The binder covers a patch of helix and loop on a DUF2397 family protein from Halobacillus yeomjeoni, a surface that mixes acidic and other polar side chains with aromatic ones.

Target sequence: MNGIRKPLLQETLYLCTDQWVYRVIIHYCYKRYKGSDGYVSPEELLEYLQGTEEFENYSLEEVEHDLKALELLGNLVSTNEQHETQESGSKSEVRYKVSEVTVGFQKVIERLESTKLEKHAI

The binder is a nanobody, with residues numbered sequentially rather than by an antibody scheme.

Starting sequence: QVQLVESGGGLVQAGGSLRLSCGASGTTISDYLMGWYRQASGKQRELVASITRKGRTDYADSVKGRFTISRDNAKNTVYLQMNSLKPEDTAVYYCKATRVIDYDLIAYWGQGTQVTVSS

The two are predicted to dock like this:
């Protein structure tokens, strides 16, 4: 509810033309949201991106940077699971899920793509 | 049917070397991102090394400079050369093959091979 009442300026930036890797990331996370528990680790996203020709050279550091940027923009929400162990020091395992507002955007985009395909009949 | 079979594991003294092999059947590995993972007793499985279709390699920090991943598409096989082995490298090592088809991530795992490094 509160997300609908807020201005959406930052949350719409991934739709800008120059940040197309953000659109790829959001599209993948949206497919995970539709098909399963919806959470994506940086390692899973890296494996996905490196499986494409366009992002074969992506690094884990770039993935982590992009995921954090999309979280700060309001497109992703994270889990912050901090597990303190004495063996290896603390490592946080952070996973990401599309925010509800971004699910809304992706549903509208998906609907509009379907409508465009149907408009060719006369 | 795609199958991955690891071999070359065993017992080795610290400072020694092993070469793991992962043979694939039911597909050609040339279309796949290939990786080696390991799982020590009581720990989560971790990436050790990966090699992309175009040959980019990535390594876990703990194995950089000691391990080398390579692929031989003609033999449909991926290798992990492990040098300067340490007891901390003791684990079950798994081969993984991954490709993206129509925005889906499709992955296959091998059965694993035990590597034990004695001090």

Every structure here is computed, and every verdict on binding is a prediction from the modelled interface, not a measurement.

Q: What does L105F, in the binder's CDR3, do to the starting design?

A: The candidate ranks about the same, so the starting design remains the current lead. Leu105 rests against target Tyr48, and the larger phenylalanine also reaches target Glu47, but the extra contact brings no clear benefit.

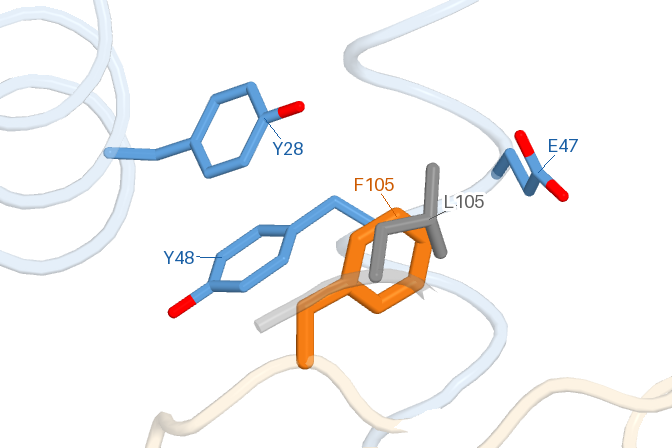
L105F beside target Tyr28, Glu47 and Tyr48, with the old side chain gray, the new one orange and target residues blue. Here and below, any dashes link polar atoms that lie close in one sampled model; a bond that most other predictions lack is treated as absent in the text.

Q: How about R56N in CDR2 with K96N in CDR3?

A: This pair is predicted to bind worse and is dropped. In the current lead, Arg56 hydrogen-bonds to the backbone of target Asn57, and Lys96 forms a salt bridge with target Glu47. The candidate cannot be placed reliably. Losing two positive charges near acidic residues is a plausible cause, though neither edit can be singled out.

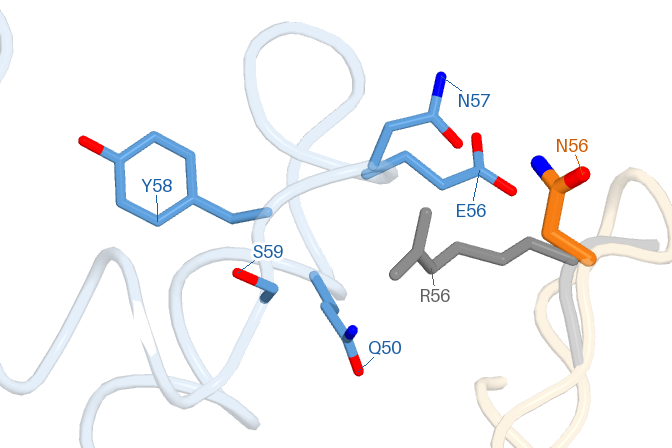
R56N laid onto the earlier pose, near target Gln50, Glu56, Asn57 and Ser59.

Q: What happens when Y103F removes a hydroxyl from CDR3?

A: The result is a better predicted binder and becomes the current lead. Tyr103 only grazes target His27, Lys31 and Tyr48. Phe103 settles against target Trp20 and Val24 and makes a backbone hydrogen bond to Tyr48, suggesting that the less polar ring suits this hydrophobic spot.

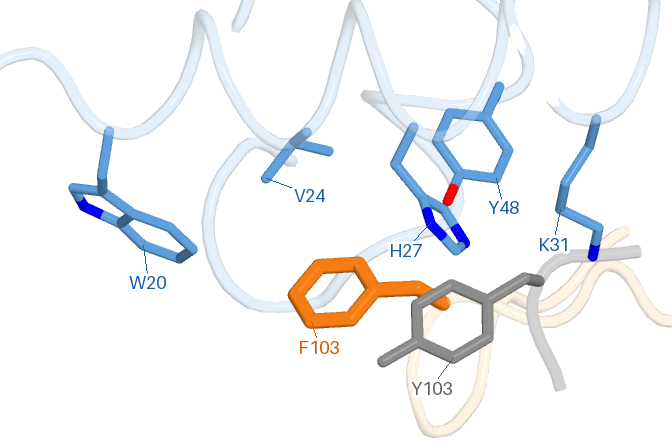
Y103F among target Trp20, Val24, His27, Lys31 and Tyr48.

Q: And T98N, also in CDR3?

A: It ranks worse, so Thr98 stays. Threonine both touches and hydrogen-bonds to target Glu47. Asparagine is polar too, but its different shape may fit less well; the modelled pose is too uncertain to tell.

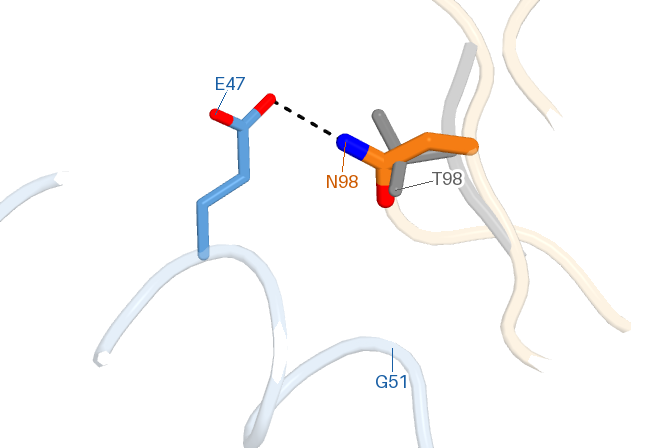
T98N next to target Glu47 and Gly51.

Q: Does R56K, which keeps the positive charge, matter?

A: Predicted binding is essentially unchanged, and the edit is not kept. Arg56 lies against target Ser59 in the current lead, while lysine lies against Asn57, trading one loop contact for another.

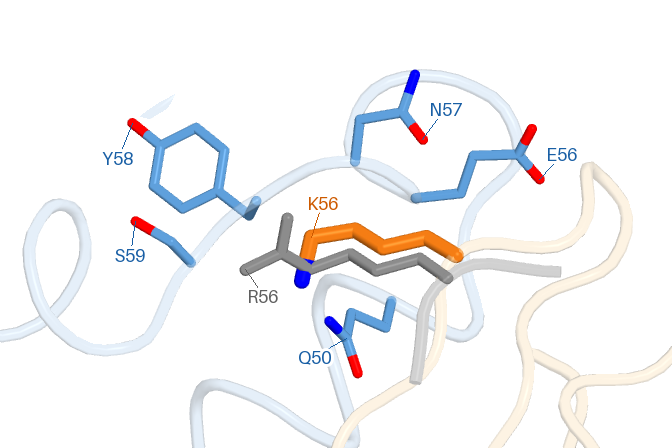
R56K near target Gln50 and the loop from Glu56 to Ser59.

Q: What comes of combining S50N and R53S in CDR2 with V100I in CDR3?

A: The candidate ranks far worse and is discarded. In the current lead, Ser50 only brushes target Gln50, but Arg53 holds target Glu56 through a salt bridge and a backbone hydrogen bond. Val100 nestles against target Tyr48, Gly51 and Thr52, bonding backbone to backbone with Gly51. No dependable pose emerges for the candidate, so the lost charge and crowding by isoleucine are only possible explanations.

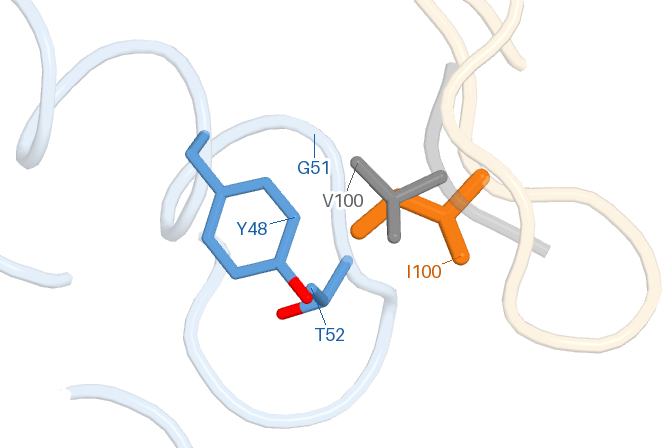
V100I laid onto the earlier pose, beside target Tyr48, Gly51 and Thr52.

Q: How does R56K fare alongside the CDR3 edits T98L and L105P?

A: Together they are predicted to bind better, and all three carry forward. Lys56 only skims the target. Leu98 keeps contact with target Glu47 without threonine's hydrogen bond, and Pro105 still meets target Tyr48. Elsewhere, binder Leu33 gains target Gly51 and framework Tyr37 reaches Glu47, while binder Thr52 loses its hydrogen bond to target Glu56. Since R56K alone changes little, the CDR3 edits may be helping, perhaps through a snugger, stiffer loop.

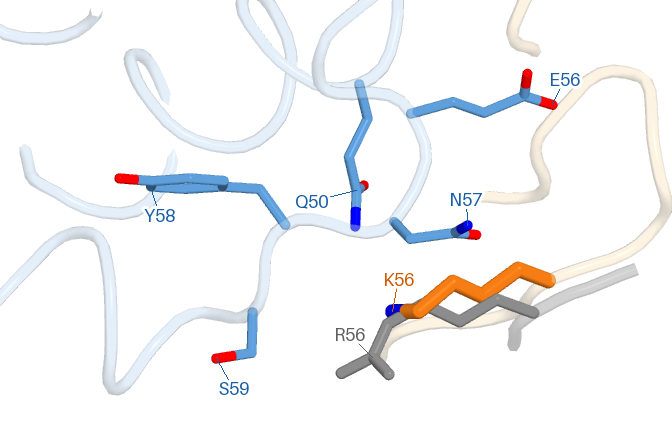
R56K with target Gln50, Glu56, Asn57, Tyr58 and Ser59.

Q: What if P105L puts the leucine back?

A: It ranks about level with the current lead, which keeps its proline. The nanobody takes a different pose, with Leu105 against target Glu44 instead of Tyr48, so this is no simple comparison of two side chains in one site.

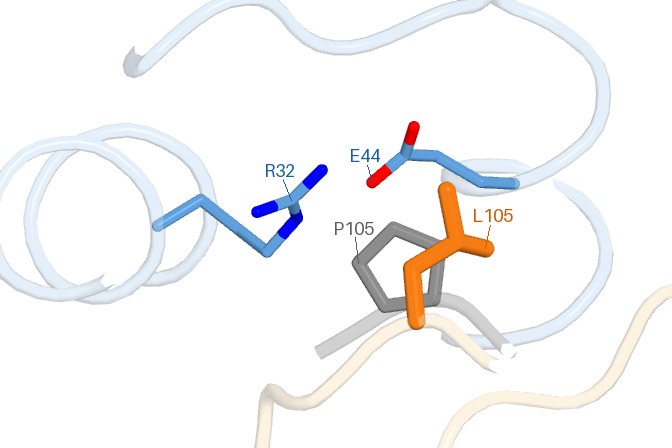
P105L near target Arg32 and Glu44, with the old binder laid onto the new pose.

Q: And if L98T restores the threonine instead?

A: Predicted binding hardly moves, and Leu98 stays. The pose again differs, with Thr98 touching target Glu44 where Leu98 touches Glu47. Neither reversal pins the earlier gain on a single edit.

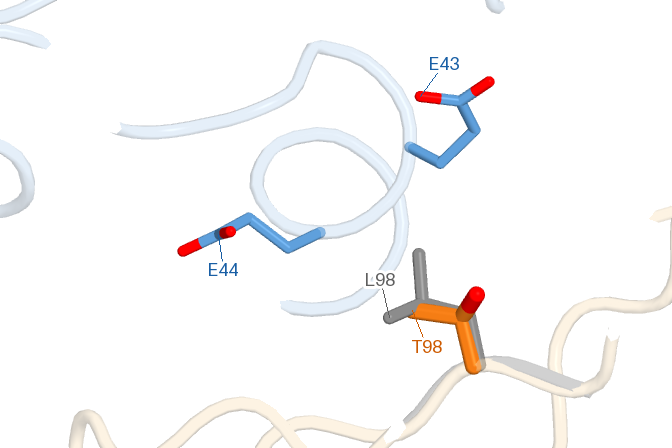
L98T near target Glu43 and Glu44, with the old binder laid onto the new pose.

Q: What does D58N do in CDR2?

A: It ranks better and joins the current lead. Both aspartate and asparagine hydrogen-bond to target Gln50, so the benefit may come from shedding a negative charge near an acidic surface. Binder Thr52 also regains its hydrogen bond to target Glu56, and binder Asp104 gains one to target His27, although Val100 loses its backbone bond with target Gly51.

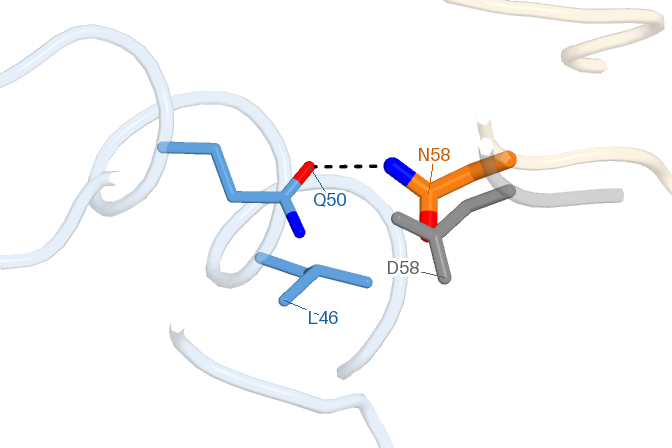
D58N beside target Leu46 and Gln50.

Q: What about one edit in each CDR: L33M, N58F and P105G?

A: This is a far poorer predicted binder, and none of the edits is kept. Met33 retains target Glu47 and Gln50 but loses Gly51. Phe58 gives up the hydrogen bond to Gln50 and leans on target Glu43, Leu46 and Leu60. Pro105 touches target Tyr28, Lys31 and Tyr48, whereas glycine makes no lasting contact. A looser CDR3 and the missing hydrogen bond could both contribute.

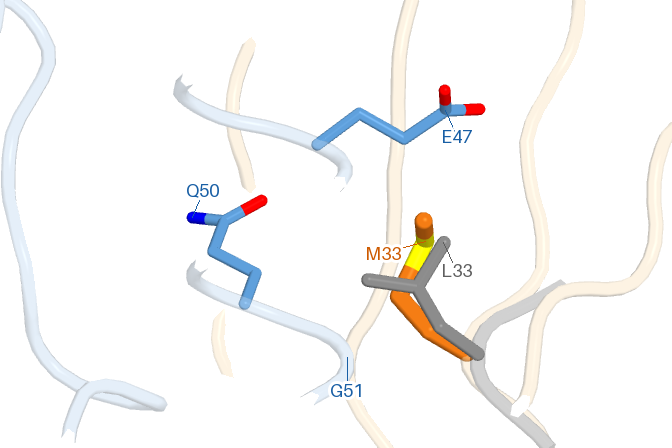
L33M against target Glu47, Gln50 and Gly51.

Q: How do two tyrosines in CDR3, L98Y and F103Y, perform?

A: The candidate is predicted to bind better and takes over as the current lead. Tyr98 spans target Glu47, Tyr48 and Gly51, where leucine meets only Glu47. Tyr103 keeps target Val24 but leaves Trp20, Thr52 and Glu54, and its backbone hydrogen bonds go to Lys31 and Tyr48 instead of His27 and Tyr48. Binder Val100 recovers its backbone bond with Gly51. Given the earlier preference for Phe103, the broad ring of Tyr98 is the likelier source of the gain, but it is not tested alone.

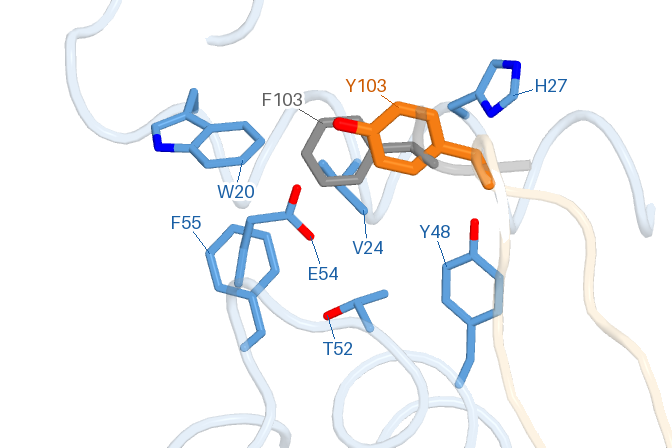
F103Y among target Trp20, Val24, His27, Tyr48, Thr52 and Glu54.

Q: What follows from Y98A and Y103R at the same positions?

A: The pair ranks far worse, so both tyrosines remain. Ala98 scarcely reaches target Glu47. Arg103 leaves target Val24 for His27, keeps the backbone bond to Tyr48 and adds a salt bridge to target Glu113. That new charge pair apparently cannot make up for the packing of two rings.

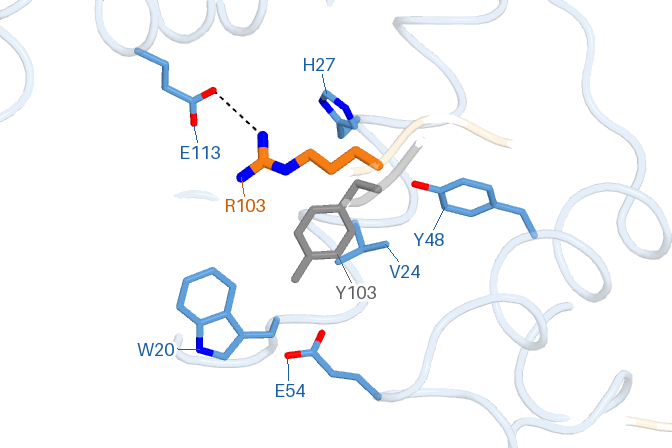
Y103R with target Trp20, Val24, His27, Tyr48 and Glu113.

Q: What is the effect of T52Y in CDR2?

A: It is predicted to bind far worse and is set aside. Thr52 fits against target Gln50 and Glu56. With tyrosine there is no trustworthy pose, which suggests that the ring is too bulky for this space.

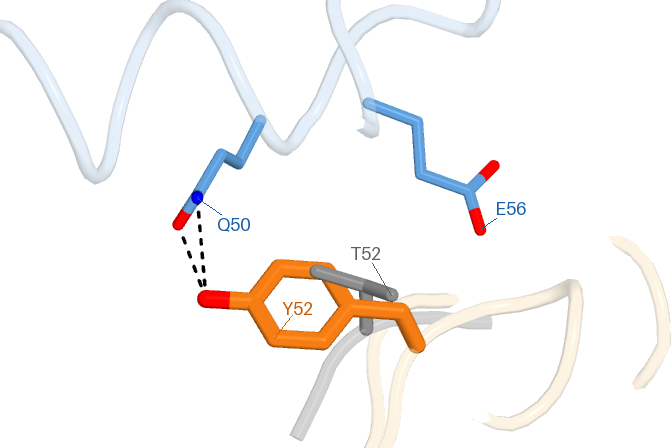
T52Y beside target Gln50 and Glu56.

Q: And T52Y together with nearby K54Y?

A: This too is a far poorer predicted binder, leaving the current lead in place. Lys54 lies against target Glu56 and makes a backbone hydrogen bond to it, while the candidate's placement is uncertain. Because T52Y alone is so costly, the effect of K54Y cannot be separated.

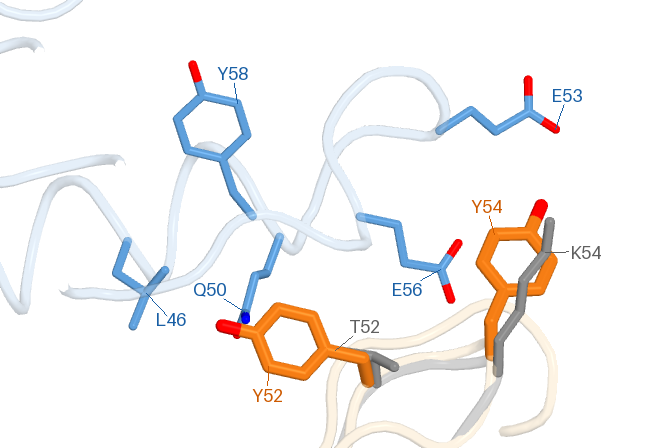
T52Y and K54Y laid onto the earlier pose, near target Gln50, Glu53 and Glu56.

Q: What does I29V change in CDR1?

A: The ranking stays about the same, and Ile29 is retained. Neither side chain makes a consistent contact with the target, which probably explains the indifference.

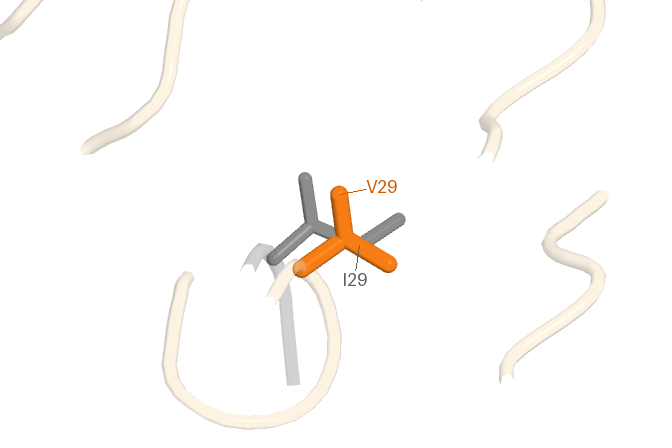
I29V, with no target residue close enough to be drawn.

The best design overall is the one produced by L98Y and F103Y. It ranks far better than the start, has a confidently predicted interface, and carries the net edits R56K, D58N, T98Y and L105P.

Final sequence: QVQLVESGGGLVQAGGSLRLSCGASGTTISDYLMGWYRQASGKQRELVASITRKGKTNYADSVKGRFTISRDNAKNTVYLQMNSLKPEDTAVYYCKAYRVIDYDPIAYWGQGTQVTVSS

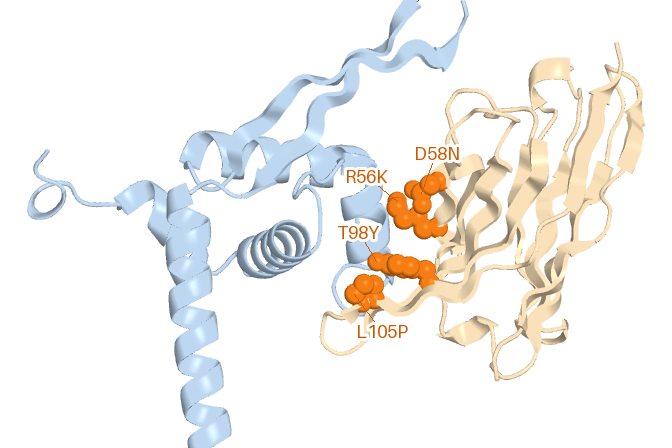
The final complex, with the target pale blue, the binder pale orange and side chains that differ from the start as orange spheres.

On this target, the predictions favor a binder that surrounds the helical stretch from Glu47 to Gly51. Binder Lys96 offers target Glu47 a positive charge, and Tyr37 offers it a hydrogen bond. Leu33, Val100 and a broad aromatic side chain at position 98 supply the packing. At binder position 58, a neutral amide is preferred to an acid as the partner for target Gln50.

On either side, the binder's compact Thr52 and basic Arg53 and Lys54 gather around target Glu56, while an aromatic ring at position 103 covers target Val24 and Asp104 pairs with target Lys31. Binder positions 29 and 56 tolerate conservative swaps, and 105 accepts leucine, phenylalanine or proline. The predictions argue against tyrosine at 52 and asparagine at 98. Less directly, since the evidence comes from combined edits, they also argue against removing the positive charges at 53 and 96, stripping the rings from 98 and 103, or placing glycine at 105.